A tryptophan sits among the strands of our target, a cohesin domain-containing protein from Chloroflexota. Beyond it stretches a surface of isoleucines, glycines and tyrosines, edged with acidic side chains. Our binder is an 82-residue minibinder. Every structure and binding effect here is a model's prediction, and none is an experimental finding.

Target sequence: MPILATRANNVGSLEFVLVYDPAKLELAQVERGLLSGDALIDSSSPGPGRLWAGIIDINGMDGSGPVAVVKFKVRDNVGGTMPLSLESIYAYDANTLVDILTTTTPGEFSGARLTPLSPIVTFQ

Starting binder sequence: RKIKLDELTREEIIKLSIEVLEYVEEYGSLSEDYQDEIDKTEYKLMFFVSKMGERLKDRFDDEDEFEEMLYKRLKRFNKKLQ

Backbone model:
Amino acid sequence: MPILATRANNVGSLEFVLVYDPAKLELAQVERGLLSGDALIDSSSPGPGRLWAGIIDINGMDGSGPVAVVKFKVRDNVGGTMPLSLESIYAYDANTLVDILTTTTPGEFSGARLTPLSPIVTFQ
Amino acid sequence: RKIKLDELTREEIIKLSIEVLEYVEEYGSLSEDYQDEIDKTEYKLMFFVSKMGERLKDRFDDEDEFEEMLYKRLKRFNKKLQ
Repeated sequence: MPILATRANNVGSLEFVLVYDPAKLELAQVERGLLSGDALIDSSSPGPGRLWAGIIDINGMDGSGPVAVVKFKVRDNVGGTMPLSLESIYAYDANTLVDILTTTTPGEFSGARLTPLSPIVTFQ
Repeated sequence: RKIKLDELTREEIIKLSIEVLEYVEEYGSLSEDYQDEIDKTEYKLMFFVSKMGERLKDRFDDEDEFEEMLYKRLKRFNKKLQ
């Protein structure tokens, strides 16, 4: 499931916490997205149902698209939709180091039948 | 000629990370003096990693545990640059 960014302009670092239902989803892996193909990425779990990710691109990330790809396993006998949200979002310009204002749109994960709705970070 | 981060001790890296944060917080830019002594890419990395770590400082009861987390993250990210 991609974590999407929109209107990235020279983003040198981005961090966020992804919030999910740990009773329904098991975290498997975190990978780079298309916008972060040359970036450095780290992740850790600050608690159940939470995934912190930190992304650094010294040359800056630009455009719109996947900034990270989060892989889940859907737990057995779990149906319906599962909410996905981003919190604690911080970003900085790659050259000026000034913080970048962001907004977020929550997503949803549908197990087997629907295309997942990715959470979105929008840079201002 | 320029000093690389992998040549510095743990104490030197932590001290430099604090100085970098304080400088950018006060002047809004990277120090040109540090850019002459340290590779610019590694200097930016130090700022971004230190800024991410600063938000976690209150989650540690022991300052040494916080500094170890910061040091390990900086070493991990710096290794990926190579």

The binder meets the target mainly through two helices. Helix 3 runs past the target's I58, I56, Y92, E15 and that tryptophan, W52, while helix 4 lies over target residues L40 to D42. Each step makes substitutions in the baseline, the best binder so far, and is judged against it.

Is the M52F variant predicted to bind the target more strongly?

Prediction: Yes, it appears to bind more strongly. The binder's M52, on helix 3, rests against the target's E15, W52, G54 and I56. Phenylalanine keeps those neighbors and reaches S13 and I55 too. Glycine has no side chain, so the target's G54 probably leaves a hollow that a flat ring fills better than a flexible methionine. M52F enters the baseline.

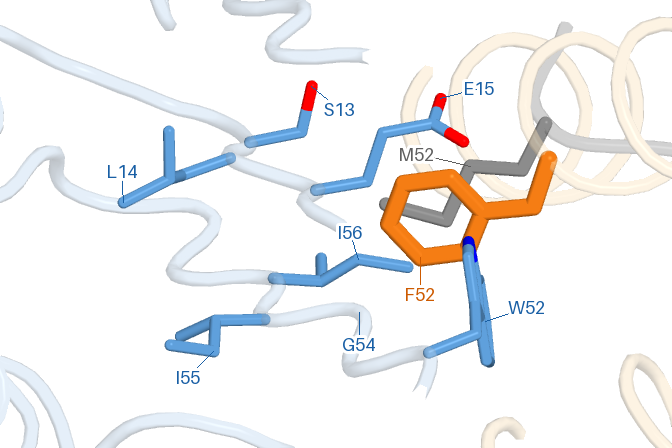
M52F beside target S13, E15, W52, G54, I55 and I56, with the old side chain gray, the new one orange and target residues blue. In every panel, a dashed line is a polar contact in that particular model; the text counts only contacts that most of the models share.

What happens to affinity for the target when V49A is introduced into the binder?

Prediction: Affinity falls. Valine and alanine alike only graze the target's I56 from helix 3, so direct contact explains little. Elsewhere, the binder's L56 loses the target's W52, and its R73 loses D42. Valine may help hold the binder's helices in place. We keep V49.

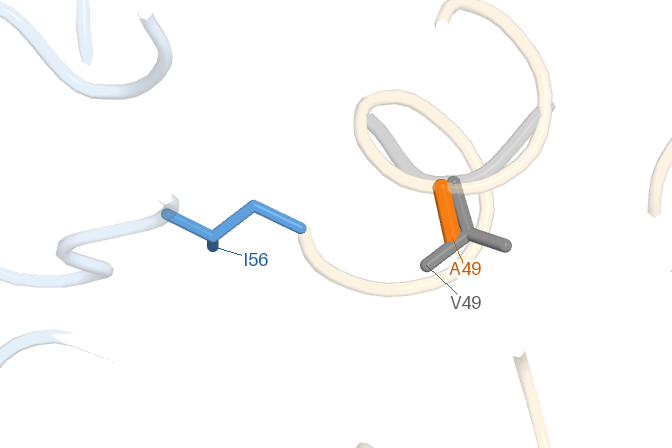
V49A next to the target's I56.

Would the binder bind better or worse after F77P?

Prediction: Far worse, apparently. From helix 4, F77 covers the target's L40, I41, D42 and I56, whereas the proline variant cannot be placed on the target with any certainty. Proline removes the ring and cannot donate the backbone hydrogen bond a helix relies on, and either loss could be responsible. F77 stays.

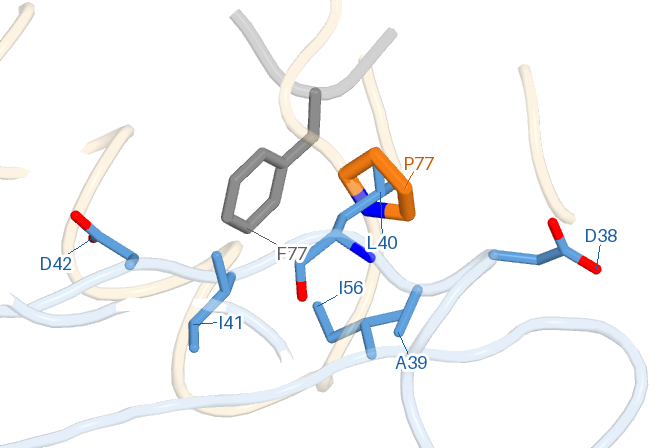
F77P, laid onto the earlier design's pose, with target L40, I41, D42 and I56.

Is binding better after T41I+F47L, or not?

Prediction: Not. It is far worse. Both positions lie on helix 3. Isoleucine meets the target's I58 just as threonine does, while leucine holds on to the target's L97 but gives up the contact F47 makes with Y92. The binder's F48 also parts from Y92. Weaker coverage of that tyrosine may matter, but we cannot divide the blame between the substitutions. Neither is kept.

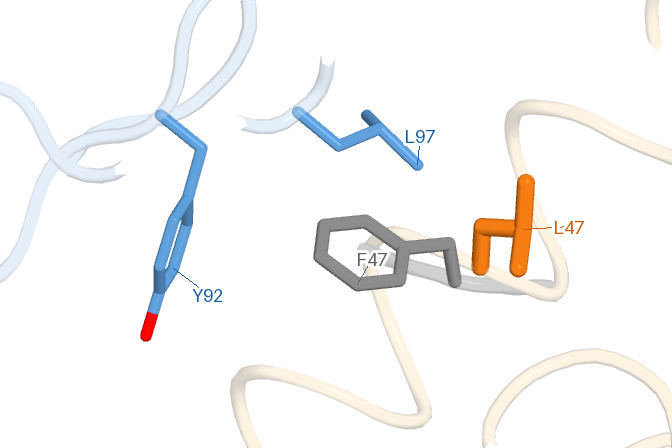
F47L with the target's Y92 and L97.

Is the effect of L81Y on affinity positive, negative, or null?

Prediction: Null, or nearly so. Near the end of helix 4, leucine and tyrosine both lean on the target's L40 and I58. The binder's L45 gains contact with I58, while its F48 loses Y92. This position seems to have room for a ring without rewarding it, so the baseline stands.

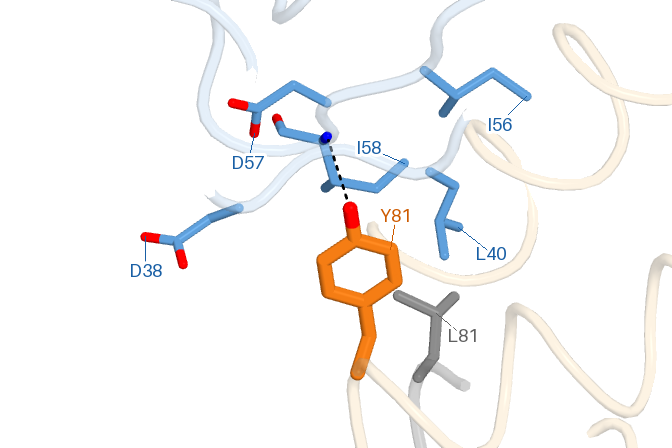
L81Y near the target's L40, I56 and I58.

Should we expect the L30Y variant to bind the target more strongly?

Prediction: No, it appears comparable. L30 sits in a binder loop against the target's L97. Tyrosine preserves that contact and adds a hydrogen bond to the backbone of the target's N95. A bond at the rim may earn little because it replaces bonds to water. We stay with leucine.

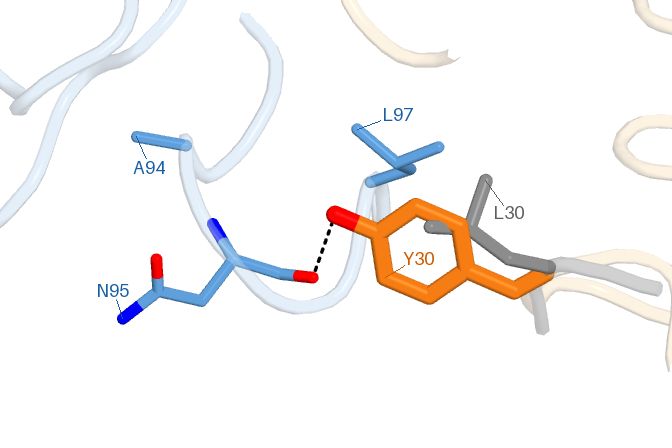
L30Y alongside the target's A94, N95 and L97.

What happens to affinity when V24T+F48L is introduced?

Prediction: Affinity falls. On helix 1, V24 has no lasting hold on the target, and threonine only brushes its L97. On helix 3, F48 spans the target's G12, S13, I56, I58, Y92 and L97, but leucine lets go of G12, I58 and Y92. The lost ring is the likelier cause, though the pairing prevents us from isolating it. Both are discarded.

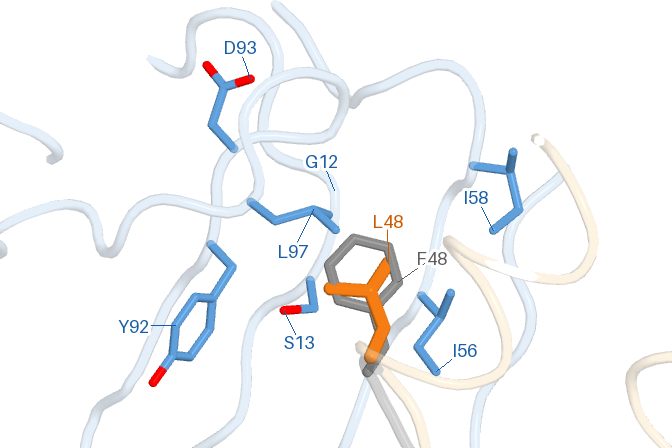
F48L among target G12, S13, I56, I58, Y92 and L97.

Would the binder bind better or worse after F52A?

Prediction: Worse, apparently. The binder's F52 fills the space between the target's S13, E15, W52, G54, I55 and I56, and alanine retains only a faint touch on E15. Phenylalanine beats both methionine and alanine here, which suggests that this hollow rewards a broad hydrophobic side chain. F52 remains.

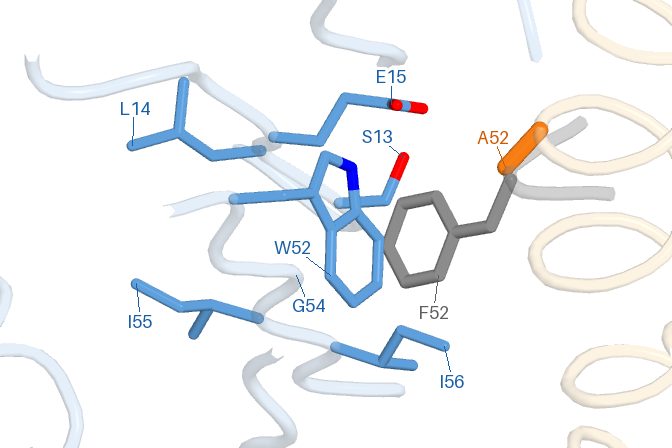
F52A with target S13, E15, W52, G54, I55 and I56.

Is binding better after F48L+K51R, or not?

Prediction: Not. It is much worse. In the baseline, the binder's F48 and K51 both lie against the target's Y92, but the variant has no dependable bound arrangement whose contacts we could read. Arginine keeps the charge while changing the shape, which might compound the loss of the ring one turn away. That remains a guess, and we keep neither substitution.

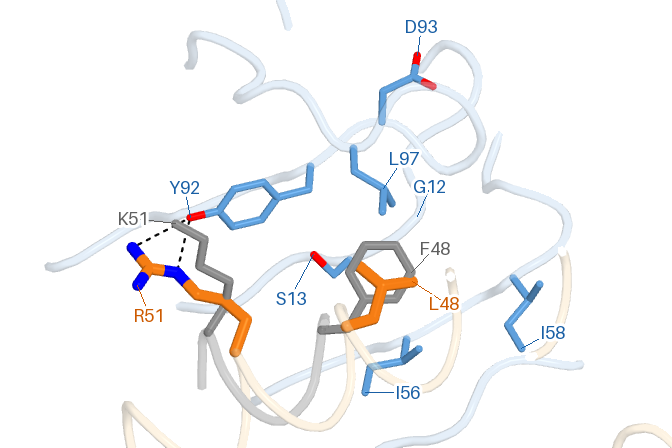
F48L+K51R with target G12, S13, I56, I58, Y92 and L97.

Is the effect of F48M on affinity positive, negative, or null?

Prediction: Negative. Methionine still reaches the target's G12, S13 and I56, but loses I58, Y92 and L97. Here position 48 changes alone, so we can attribute the decline to it. Being hydrophobic is evidently not enough, and the width of the ring is probably what joins the target's strands to its neighboring loops. We retain F48.

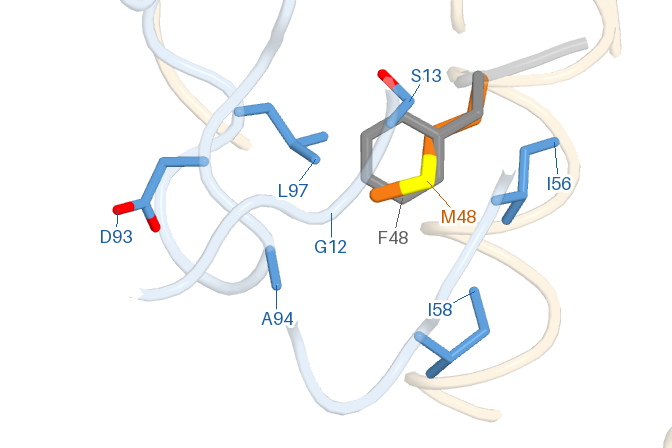
F48M near target G12, S13, I56, I58 and L97.

Is the K44M+F48K variant predicted to bind more strongly?

Prediction: No, it appears to bind far more weakly. The binder's K44, on helix 3, lies along the target's I58 and hydrogen-bonds to the backbone of I58 and A94. No trustworthy complex emerges for the variant. Methionine cannot make those bonds, and lysine at 48 would put a charge into a largely hydrophobic patch. Either could be costly, and the baseline is unchanged.

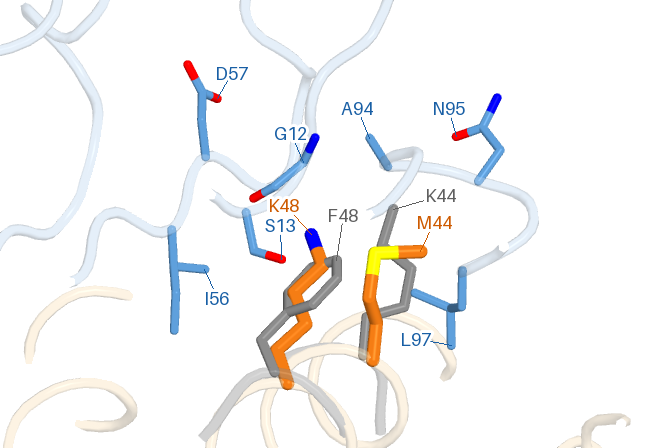
K44M+F48K with target G12, S13, I56, A94, N95 and L97.

What happens to affinity for the target when T41F is introduced?

Prediction: Affinity falls sharply. Threonine and phenylalanine both touch the target's I58, so the contacts do not explain the drop. The isoleucine variant also fares badly, although it carries a second substitution. Perhaps this part of helix 3 is ill suited to added hydrophobic bulk. T41 stays.

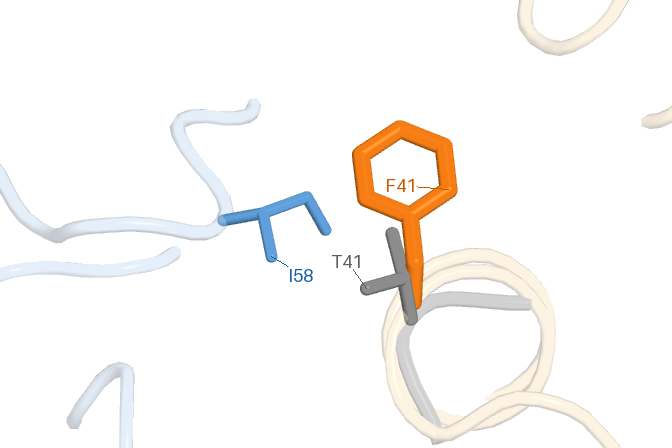
T41F beside the target's I58.

Would the binder bind better or worse after R55H?

Prediction: Better. From helix 3, R55 forms a salt bridge with the target's E15, hydrogen-bonds to Y92 and touches Y90. Histidine trades the salt bridge for a hydrogen bond to E15 and nestles against both tyrosines, no longer hydrogen-bonding to Y92. A compact ring may suit this aromatic corner while giving up less freedom of movement than a long arginine. R55H joins the baseline.

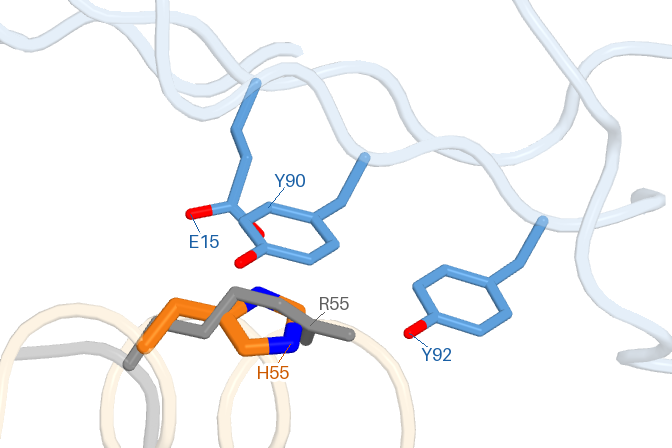
R55H with the target's E15, Y90 and Y92.

Is binding better after K40Y+L56E, or not?

Prediction: Better, yes. On helix 3, K40 makes no consistent contact, and tyrosine only skims the target's N95. Glutamate at 56 lies against the target's W52, as leucine does. Around them, the binder's R59 gains W52, F52 gains I55, and K44 exchanges a hydrogen bond to N95 for one to the backbone of I58, while H55 loses Y92. The helix may be seated more favorably, but neither substitution can be credited alone. Both are carried forward.

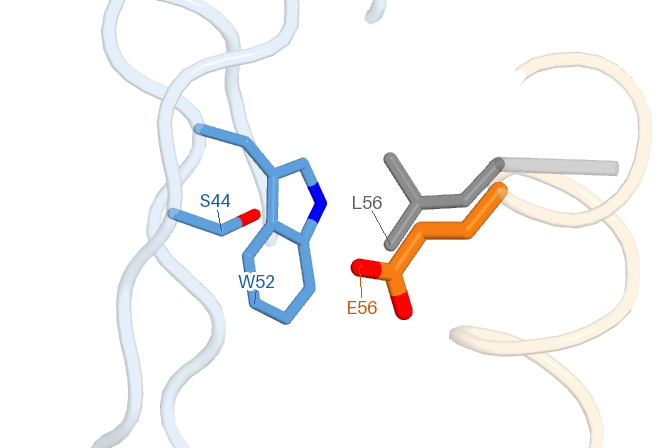
L56E near the target's S44 and W52.

Is the effect of T41D+L81Y on affinity positive, negative, or null?

Prediction: Roughly null. Aspartate keeps threonine's contact with the target's I58, and tyrosine keeps I58 but loses L40. The binder's K80 also leaves L40, while escaping the like charge of the target's R32. Since L81Y alone makes little difference on an earlier baseline, position 41 seems to tolerate a small polar residue. We adopt neither substitution.

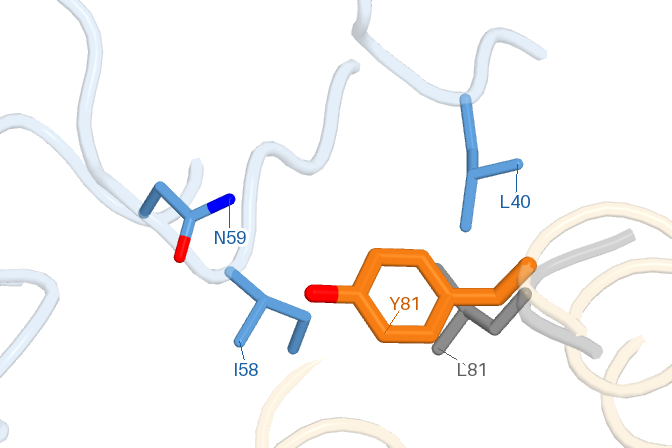
L81Y with the target's L40, I58 and N59.

Is the L45K variant expected to bind the target more strongly?

Prediction: No, it appears to bind much more weakly. L45, on helix 3, presses against the target's I56, whereas lysine meets I58 instead. The binder's F52 also loses I55, and its R59 loses W52. A charged group probably cannot settle into this greasy spot without disturbing the fit farther along the helix. L45 is retained.

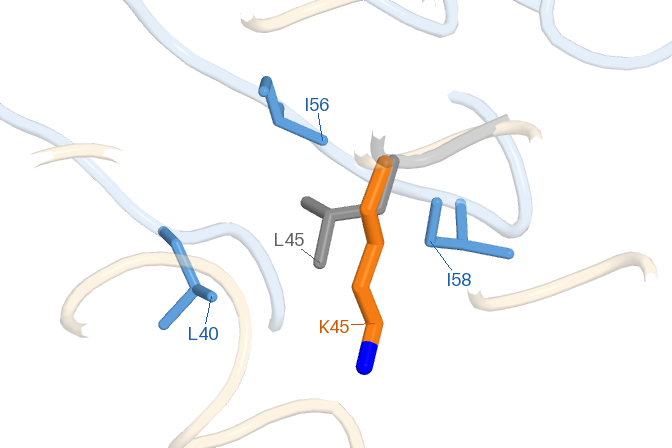
L45K among the target's L40, I56 and I58.

What happens to affinity when F48L+L81Y is introduced?

Prediction: Affinity falls steeply. Leucine at 48 keeps the target's S13, I56, Y92 and L97 but loses G12 and I58, while tyrosine at 81 keeps L40 and I58. The binder's F77 also slips off the target's I41. L81Y is tolerated in its other appearances and every variant lacking F48 suffers, so suspicion rests mainly on F48L. The baseline stands.

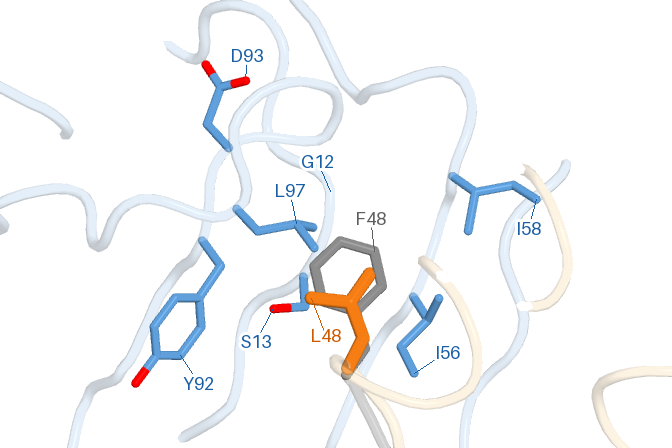
F48L with target G12, S13, I56, I58, Y92 and L97.

Would the binder bind better or worse after M69F?

Prediction: Neither, it should be similar. M69, on helix 4, has no stable contact with the target, and phenylalanine just reaches its D42 and W52. The binder's H55 regains Y92, but R59 and R73 both lose W52, so gains and losses may cancel. We keep methionine.

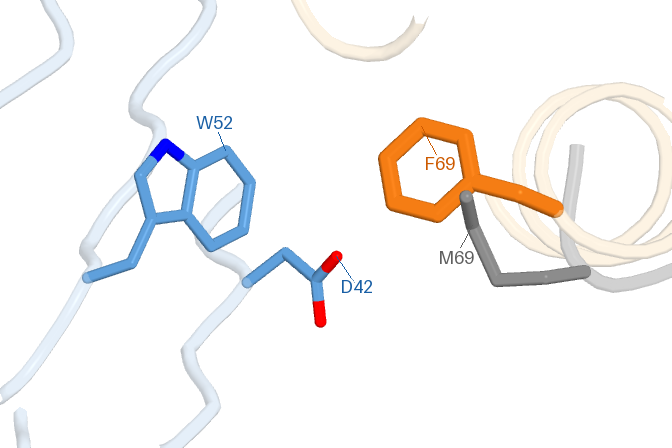
M69F near the target's D42 and W52.

The best design therefore carries K40Y+M52F+R55H+L56E. It is predicted to bind far better than the starting binder, and its interface is modelled with confidence.

Final binder sequence: RKIKLDELTREEIIKLSIEVLEYVEEYGSLSEDYQDEIDYTEYKLMFFVSKFGEHEKDRFDDEDEFEEMLYKRLKRFNKKLQ

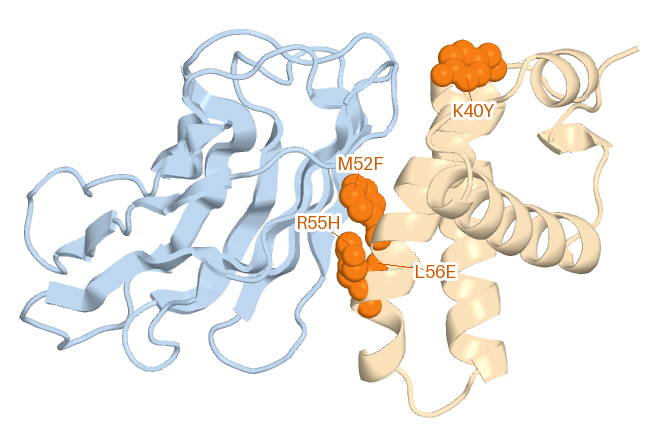
The whole final complex, with the target pale blue, the binder pale orange and side chains that differ from the start as orange spheres.

So what does this target want from a binder? The predictions favor broad hydrophobic side chains around its I56. That means phenylalanine at binder position 48, bridging the target's G12, I58 and Y92, and another at 52, over G54 and beside W52. The binder's L45 and F77 complete this center.

Around it, the predictions favor histidine at binder position 55, by the target's E15 and Y90, and a small polar residue at 41. Y40 and E56 are supported only as a pair. In the final model, the binder's K44 bonds to the target's backbone, F47 and K51 lie against Y92, and R73 and R76 form salt bridges with D42, though none of these is tested alone.

The predictions argue against giving up the rings at binder positions 48 and 52, shrinking V49, or placing lysine at 45, proline at 77 or hydrophobic bulk at 41. Extra rings at 30, 69 and 81 bring no clear predicted gain, so a new contact is not by itself a sign of a better binder.